The starting design was an antibody Fv, a VH paired with a VL, set against a DUF5615 domain-containing protein from a Verrucomicrobiota bacterium. Every structure and binding effect described here was computed, and none was measured in a laboratory.

Target sequence: MVESAKFFGALNAEEAAQISKRHNVTWVIAYDADRLARNSAPILEHPVSPNAFCYLLDRRPSEVPPFLRLMAQTGRFKLFRALNP

Starting design: VH: QVQLVQSGAEVKKPGSSVKVSCKASGYTFTDAYINWVRQAPGQGLEWMGRINPYDGGTDYNGKFKGRVTITADKSTSTAYMELSSLRSEDTAVYYCARSPIFNPKLNYWGQGTLVTVSS VL: DIVMTQTPLSLPVTPGEPASISCRSSKSLEDKYGFDYLYWYLQKPGQSPQLLIYQVDQLQSGVPDRFSGSGSGTDFTLKISRVEAEDVGVYYCAQALELPYTFGGGTKVEIK

Predicted complex (target, then binder):
């Protein structure tokens, strides 16, 4: 739970990649950044920045860091494969 | 659609400064970096620096030894690059370019601004 | 700074023929997670540069599939399977592994 909030609240590619590798993330689904940010803020004990990863995943899925690949986009849902070479 | 529109060409004397503007539209200005890249006549591309308009954080190419200052105005969605102590070798086309925070691809470019430095 | 070296400097082509451009970096472009930060840009005559390929082999939206990228570490290639007249211009590779970002010297592709 705390690590999921840190992942979606990450402010740079290094933070997000580190958490993905540490927890062997394989798939990421993004569809409602505002709700995810709202739910994550109490866990992180601070607001989620508009520059945070969850907003990128939901609103700009073509701009993800290299460890993610957009596999499908249906309506508001984006499905990413996490790559851990 | 994403668009970066730059200020017009300038002619400057050695030792002076130039400030080039880059007005962004078609996206939320604070969601991406604005980078500055220059190209001397007949030459290749040279990255000068970037700004995150959300927090004003900057990164500079040390080649310019503090002669470059990059700023952003959120209220006008405009980034600026100021180059001081101009020399003849600073004659170039100056581009602004947008890059995502999480992937450093330069996926949108301004039209370029020619700055000519001559006595 | 990472030095990027392109070959050839000039590449005259006949329309419909393939083209290949080599880019080498002075340092591995692979990050600690195994991803290479190598990018290709095209500057058509009189235009601003445009992104073609990011992360070695990922085509930017709107780029035709006759373009492809490959390579790893320090050695990278851009290929055009069948050159068209609109493909003329100067091709630049670039690294974005570390600041300052640096570009290759360019390869001018032109119709002979």
């Amino acid at each position: 739970m705390v690590e999921s909030a840190k992942f979606f609240g990450a402010l740079n590619a290094e933070e997000a990649a580190q958490i993905s590798k540490r927890h062997n993330v394989t798939w990421v689904i993004a569809y409602d950044a505002d709700r995810l940010a709202r739910n994550s803020a109490p866990i992180l004990e601070h607001p989620v920045s508009p520059n945070a990863f969850c907003y990128l995943l939901d609103r700009r899925p073509s701009e993800v860091p290299p460890f993610l690949r957009l596999m499908a986009q249906t309506g508001r849902f984006k499905l990413f494969r996490a790559l851990n070479p | 659609q994403v668009q970066l529109v730059q200020s017009g060409a300038e002619v400057k004397k050695p030792g002076s400064s130039v400030k080039v503007s880059c007005k962004a539209s078609g996206y939320t200005f604070t969601d991406a970096y604005i980078n500055w890249v220059r190209q001397a006549p007949g030459q290749g591309l040279e990255w000068m620096g970037r700004i995150n308009p959300y927090d004003g954080g900057t990164d500079y190419n040390g080649k310019f030894k503090g002669r470059v200052t990059i700023t952003a105005d959120k209220s006008t969605s405009t980034a600026y690059m100021e180059l001081s102590s101009l020399r003849s070798e600073d004659t170039a086309v100056y581009y602004c370019a947008r890059s995502p925070i999480f992937n450093p691809k330069l996926n949108y470019w301004g039209q370029g601004t020619l700055v000519t430095v001559s006595s | 700074d990472i030095v990027m070296t392109q070959t050839p400097l000039s590449l005259p082509v006949t329309p419909g023929e393939p083209a290949s451009i080599s880019c080498r970096s002075s340092k591995s472009l692979e990050d600690k997670y195994g991803f290479d930060y190598l990018y290709w840009y095209l500057q058509k005559p009189g235009q601003s540069p445009q992104l073609l390929i990011y992360q070695v082999d990922q085509l930017q939206s709107g780029v035709p599939d006759r373009f492809s990228g490959s390579g790893s570490g320090t050695d990278f290639t851009l290929k055009i399977s069948r050159v068209e007249a609109e493909d003329v211009g100067v091709y630049y590779c670039a690294q974005a592994l570390e600041l300052p970002y640096t570009f290759g010297g360019g390869t001018k592709v032109e119709i002979k």

Residues are numbered sequentially along each chain, not by an antibody scheme, and those without a VH or VL label belong to the target.

In the starting model, CDR-H3 placed VH Phe102 among Ala10, Leu11, Asn12, Ala13, Ala52, Phe53, Leu56 and Pro65, while its neighbours held the loop from Ser62 to Val64. CDR-H1 and CDR-H2 met Pro50, Asn51 and Arg60. The VL covered the helix from Glu14 to Lys21 and a nonpolar patch around Pro66.

The first mutant combined VH Phe102 to Leu with VL Tyr33 to Gly and was predicted to weaken binding greatly. The phenylalanine had filled a largely hydrophobic pocket, and the tyrosine had lain along Glu14, Ala17, Gln18 and Lys21, hydrogen bonding to Glu14. With both rings gone, the Fv could not be placed reliably. Lost buried surface is a likely cause, though the blame cannot be divided between the substitutions.

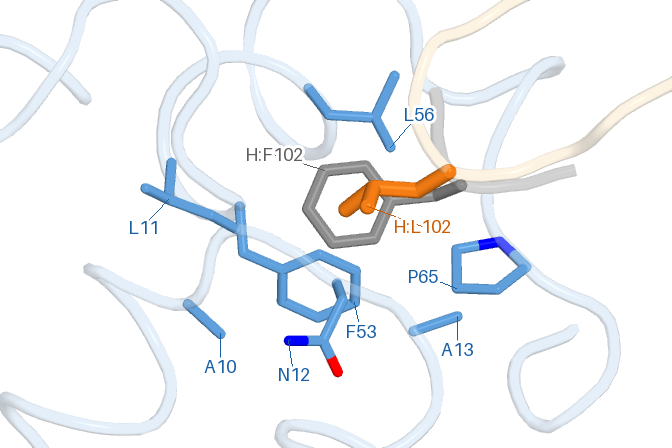
VH Phe102 to Leu near Leu11, Phe53, Leu56 and Pro65, with the old side chain in gray, the new one in orange and target residues in blue. Each close-up shows one of several predicted models, with close polar atoms joined by dashes; the text counts only contacts that most of the models share.

VL Gln55 to Ser, in CDR-L2, was predicted to strengthen binding. The glutamine had rested against Pro66, whereas serine only grazed it. Less contact does not by itself explain a gain, but a proline side chain offers an amide no hydrogen bond, so a shorter residue may have fitted more comfortably. This became the best design so far, and later mutants were built on it.

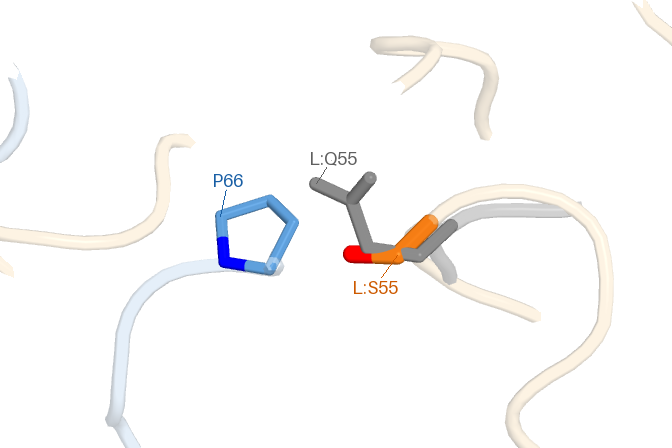
VL Gln55 to Ser beside Pro66.

Pairing VH Phe102 to Thr with VL Tyr33 to Thr was expected to hurt badly. Again no trustworthy bound arrangement emerged. Small, branched and partly polar, threonine probably could not replace a ring in the pocket or along the helix, although the two positions were still not tested separately.

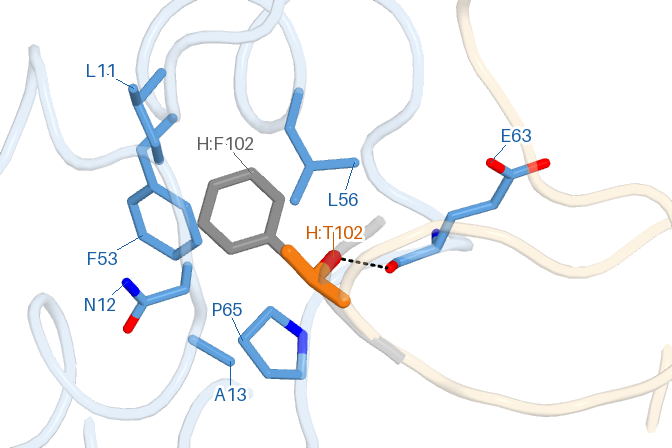
VH Phe102 to Thr near Leu11, Phe53, Leu56 and Pro65.

VL Phe35 to Tyr together with VL Tyr37 to Arg scored far below the best design so far. Both original CDR-L1 rings had touched Pro66, and VL Phe35 had also reached Phe67, Leu83 and Pro85. The mutant's position on the target was too uncertain to read contacts from. Bringing a hydroxyl and a positive charge to this nonpolar patch may have been costly.

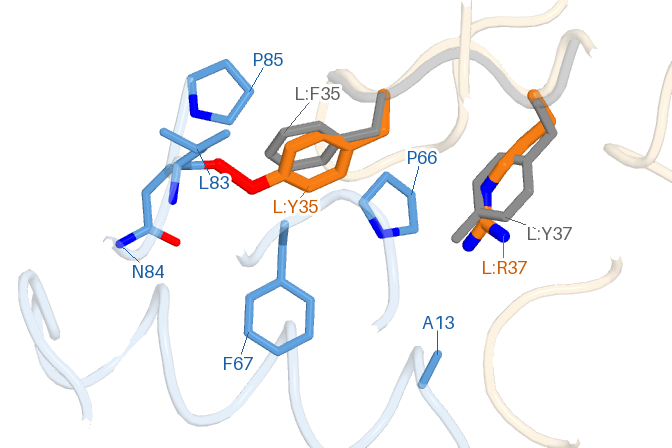
VL Phe35 to Tyr and VL Tyr37 to Arg, with Pro66, Phe67, Leu83 and Pro85.

A mutant carrying VH Asp31 to Thr and VL Glu30 to Leu was predicted to be highly deleterious. Threonine still leaned on Arg60 but could not keep the aspartate's salt bridge. Nearby, Asn51 lost its hydrogen bond with VH Asn52 and its contact with VH Tyr54. VL position 30 made no lasting contact with the target as either residue.

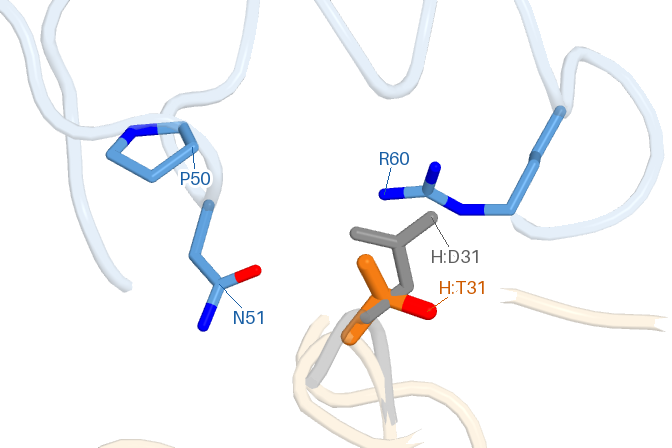
VH Asp31 to Thr, with Pro50, Asn51 and Arg60.

Changing VL Ser55 to Lys was predicted to be severely damaging. Serine had just brushed Pro66, and with lysine there was no dependable model of the complex. Taken with the glutamine result, this suggested that the position prefers a short side chain to a long polar or charged one.

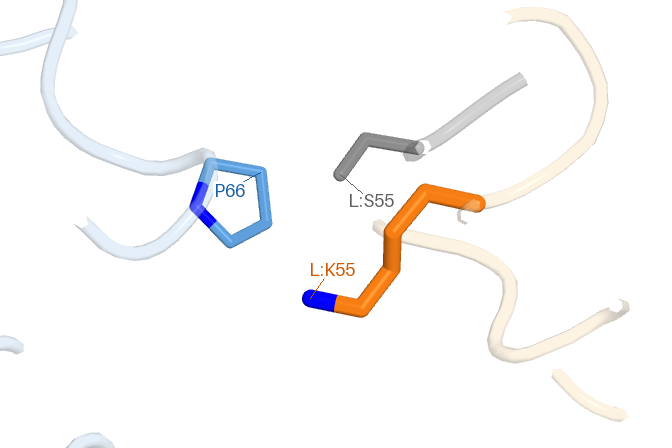
VL Ser55 to Lys beside Pro66.

On its own, VL Phe35 to Tyr was predicted to weaken binding sharply. The ring kept its contacts with Pro66, Phe67, Leu83 and Pro85 and even added a hydrogen bond to the Leu83 backbone, but VL Tyr33 no longer lay against Glu14. Accommodating the hydroxyl may have shifted CDR-L1. A new hydrogen bond need not improve a design, and this substitution was enough for a large loss without the arginine at VL position 37.

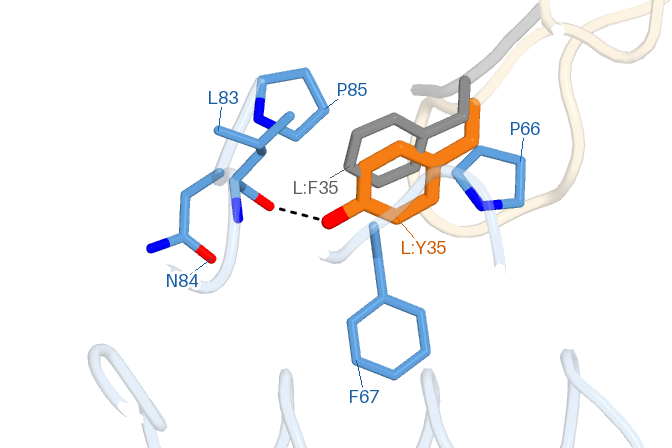
VL Phe35 to Tyr among Pro66, Phe67, Leu83, Asn84 and Pro85.

VL Lys32 to Tyr was expected to hurt. The lysine had formed a salt bridge with Glu14 on the helix, while the tyrosine found no stable partner. Charge pairing seemed more useful here than aromatic surface.

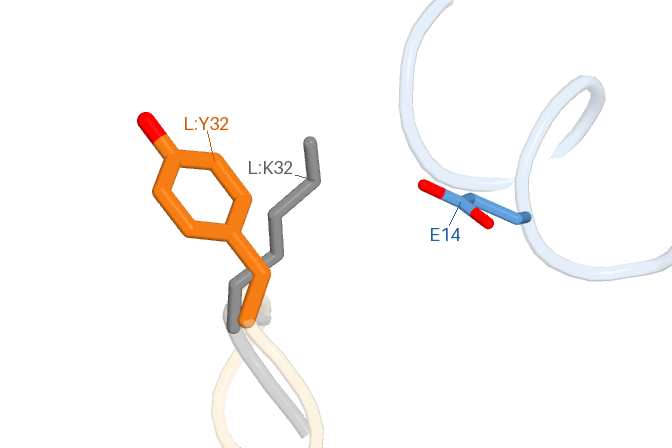
VL Lys32 to Tyr near Glu14.

VH Asp31 to Thr alone scored below the best design so far. As before, the Arg60 salt bridge disappeared, along with the contacts from VH Asn52 and VH Tyr54 to Asn51, so the aspartate may help seat this whole edge of the interface. The loss was smaller than when VL Glu30 to Leu came with it, implying an extra cost from that substitution which the contacts did not explain.

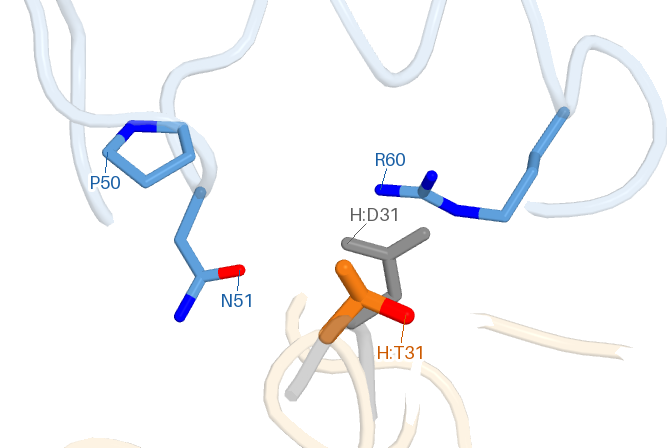
VH Asp31 to Thr alone, with Pro50, Asn51 and Arg60.

The substitution of VL Tyr37 to Phe was predicted to be deleterious. Either ring sat against Pro66, so the target contacts gave no reason for the drop. The hydroxyl may have supported the Fv's own loop structure.

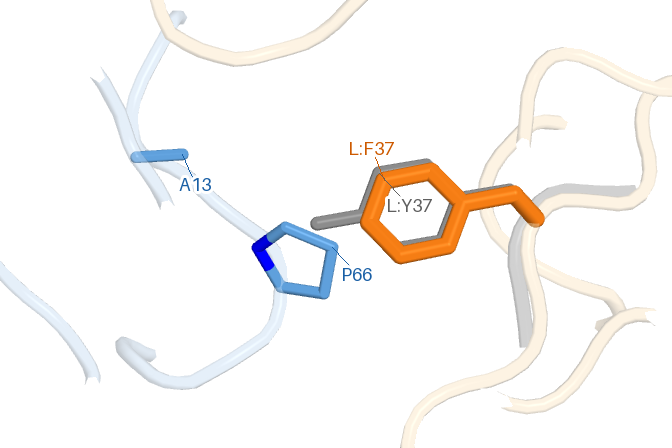
VL Tyr37 to Phe near Ala13 and Pro66.

VH Asn107 to His, in CDR-H3, was predicted to be neutral. Histidine made fuller contact with Glu63 than the asparagine's glancing touch, but to no evident benefit, and it was not kept.

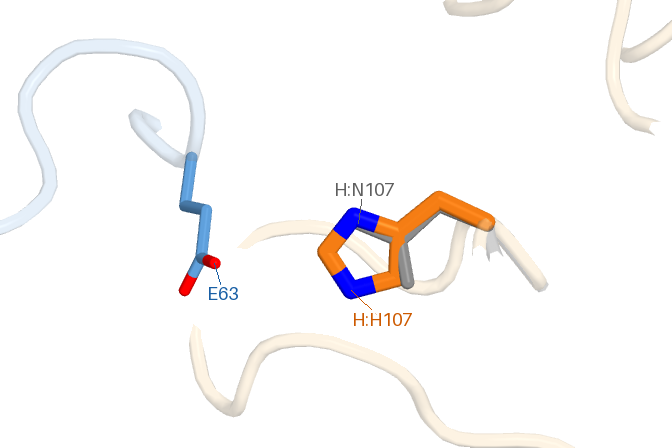
VH Asn107 to His beside Glu63.

Together, VH Tyr54 to Leu and VL Tyr33 to Phe were predicted to be advantageous. Leucine preserved the contacts with Pro50 and Asn51. Phenylalanine gave up the hydrogen bond to Glu14 but still covered Glu14, Ala17, Gln18 and Lys21, and VL Lys32 now nestled against Glu14 as well as pairing with its charge. Both sites apparently could do with nonpolar packing alone, though neither substitution can be credited separately. Both were carried forward in the new best design so far.

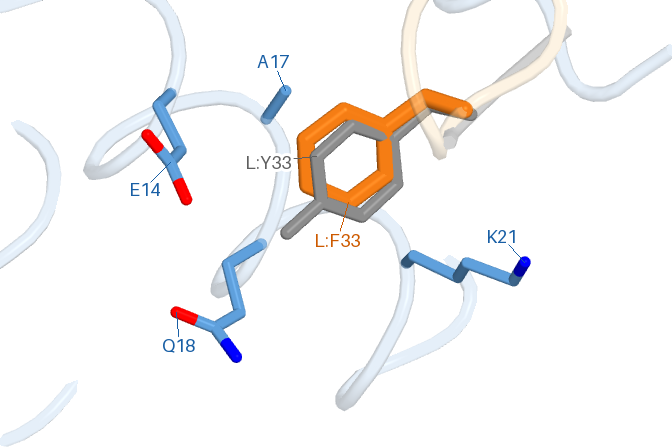
VL Tyr33 to Phe along Glu14, Ala17, Gln18 and Lys21.

VH Asp31 to Ser with VH Lys105 to Ser was predicted to weaken binding. The first serine left Arg60 and only skimmed Asn51, and the second lost the lysine's hydrogen bond to the Ser62 backbone. VH Asn52 and VH Leu54 also came away from the Pro50–Asn51 loop. New hydrogen bonds, from VH Asn107 to Glu63 and from VL Tyr54 to the Ser62 backbone, did not compensate, nor did a salt bridge between VL Asp57 and Arg69. The pattern resembled that of threonine at VH position 31, but the lysine's share remained unknown.

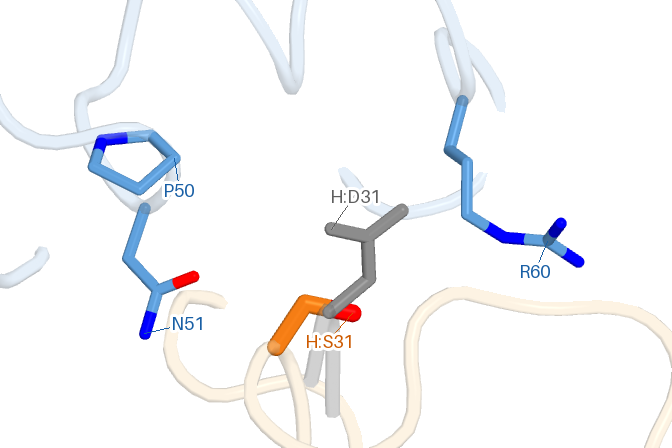
VH Asp31 to Ser, with Pro50, Asn51 and Arg60.

With VL Phe35 to Ile, the mutant scored far below the best design so far. Isoleucine touched Pro66, Phe67 and Pro85 but fell short of Leu83. Elsewhere, VH Asn103 met Pro66 and VL Asp57 paired with Arg69, while the hydrogen bonds from VL Gln58 to Arg69 and from VH Asn52 to Asn51 were lost, as was the contact of VH Leu54 with Pro50. Since tyrosine had also fared poorly, the patch seemed to need both the reach of a flat ring and a nonpolar tip.

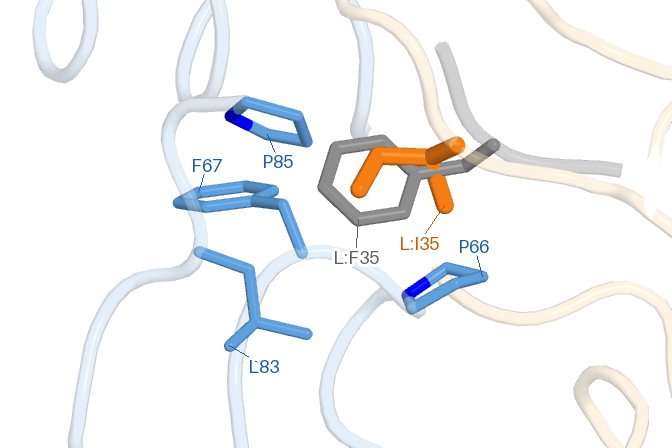
VL Phe35 to Ile among Pro66, Phe67, Leu83 and Pro85.

VH Ala32 to Ser was predicted to be tolerated, with essentially no change. Neither side chain engaged the target consistently, and the alanine stayed.

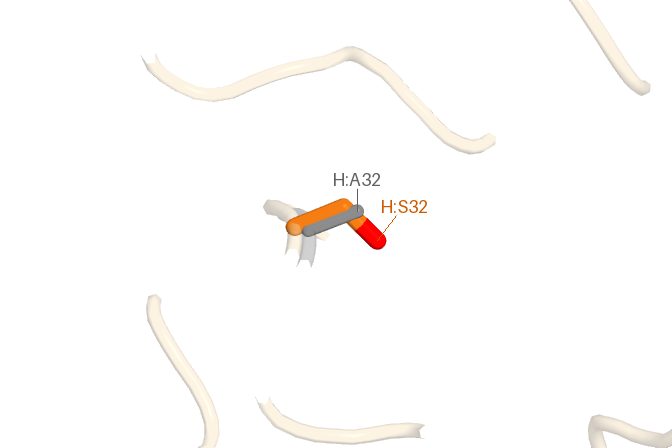
VH Ala32 to Ser, with no target residue close enough to be drawn.

The best design overall therefore carried VH Tyr54 to Leu, VL Tyr33 to Phe and VL Gln55 to Ser. It was predicted to bind better than the starting design, with a confidently modelled interface.

Final design: VH: QVQLVQSGAEVKKPGSSVKVSCKASGYTFTDAYINWVRQAPGQGLEWMGRINPLDGGTDYNGKFKGRVTITADKSTSTAYMELSSLRSEDTAVYYCARSPIFNPKLNYWGQGTLVTVSS VL: DIVMTQTPLSLPVTPGEPASISCRSSKSLEDKFGFDYLYWYLQKPGQSPQLLIYSVDQLQSGVPDRFSGSGSGTDFTLKISRVEAEDVGVYYCAQALELPYTFGGGTKVEIK

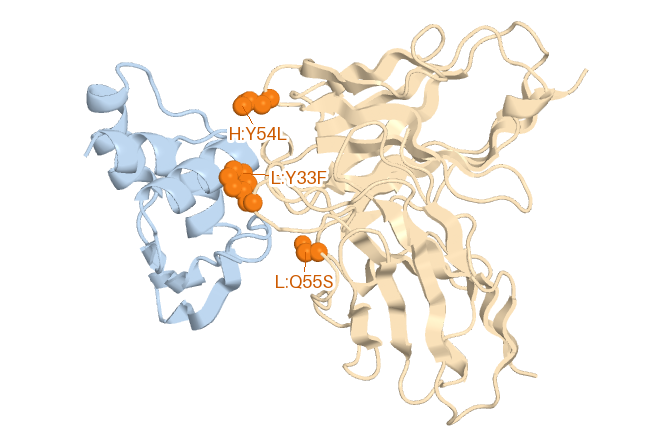
The whole final complex, with the target in pale blue, the binder in pale orange and side chains that differ from the start as orange spheres.

For this target, the predictions favor aromatic anchors flanked by matched charges. They point to phenylalanine at VL 35 for the Pro66, Phe67, Leu83 and Pro85 patch, with tyrosine beside it at VL 37. They also support keeping rings at VH 102, in the pocket by Phe53 and Leu56, and at VL 33, along the helix, although these were only shrunk together. Around the anchors, they favor aspartate at VH 31 facing Arg60, lysine at VL 32 facing Glu14 and a small serine at VL 55. Leucine at VH 54 suited the Pro50–Asn51 loop when accompanied by phenylalanine at VL 33.

The predictions argue against neutralizing the salt bridges to Arg60 or Glu14, placing a long charged side chain beside Pro66, and giving VL 35 a hydroxyl or a shorter branched side chain. Added contacts were no guarantee of a gain, especially when the hold on Asn51 or Glu14 loosened in exchange.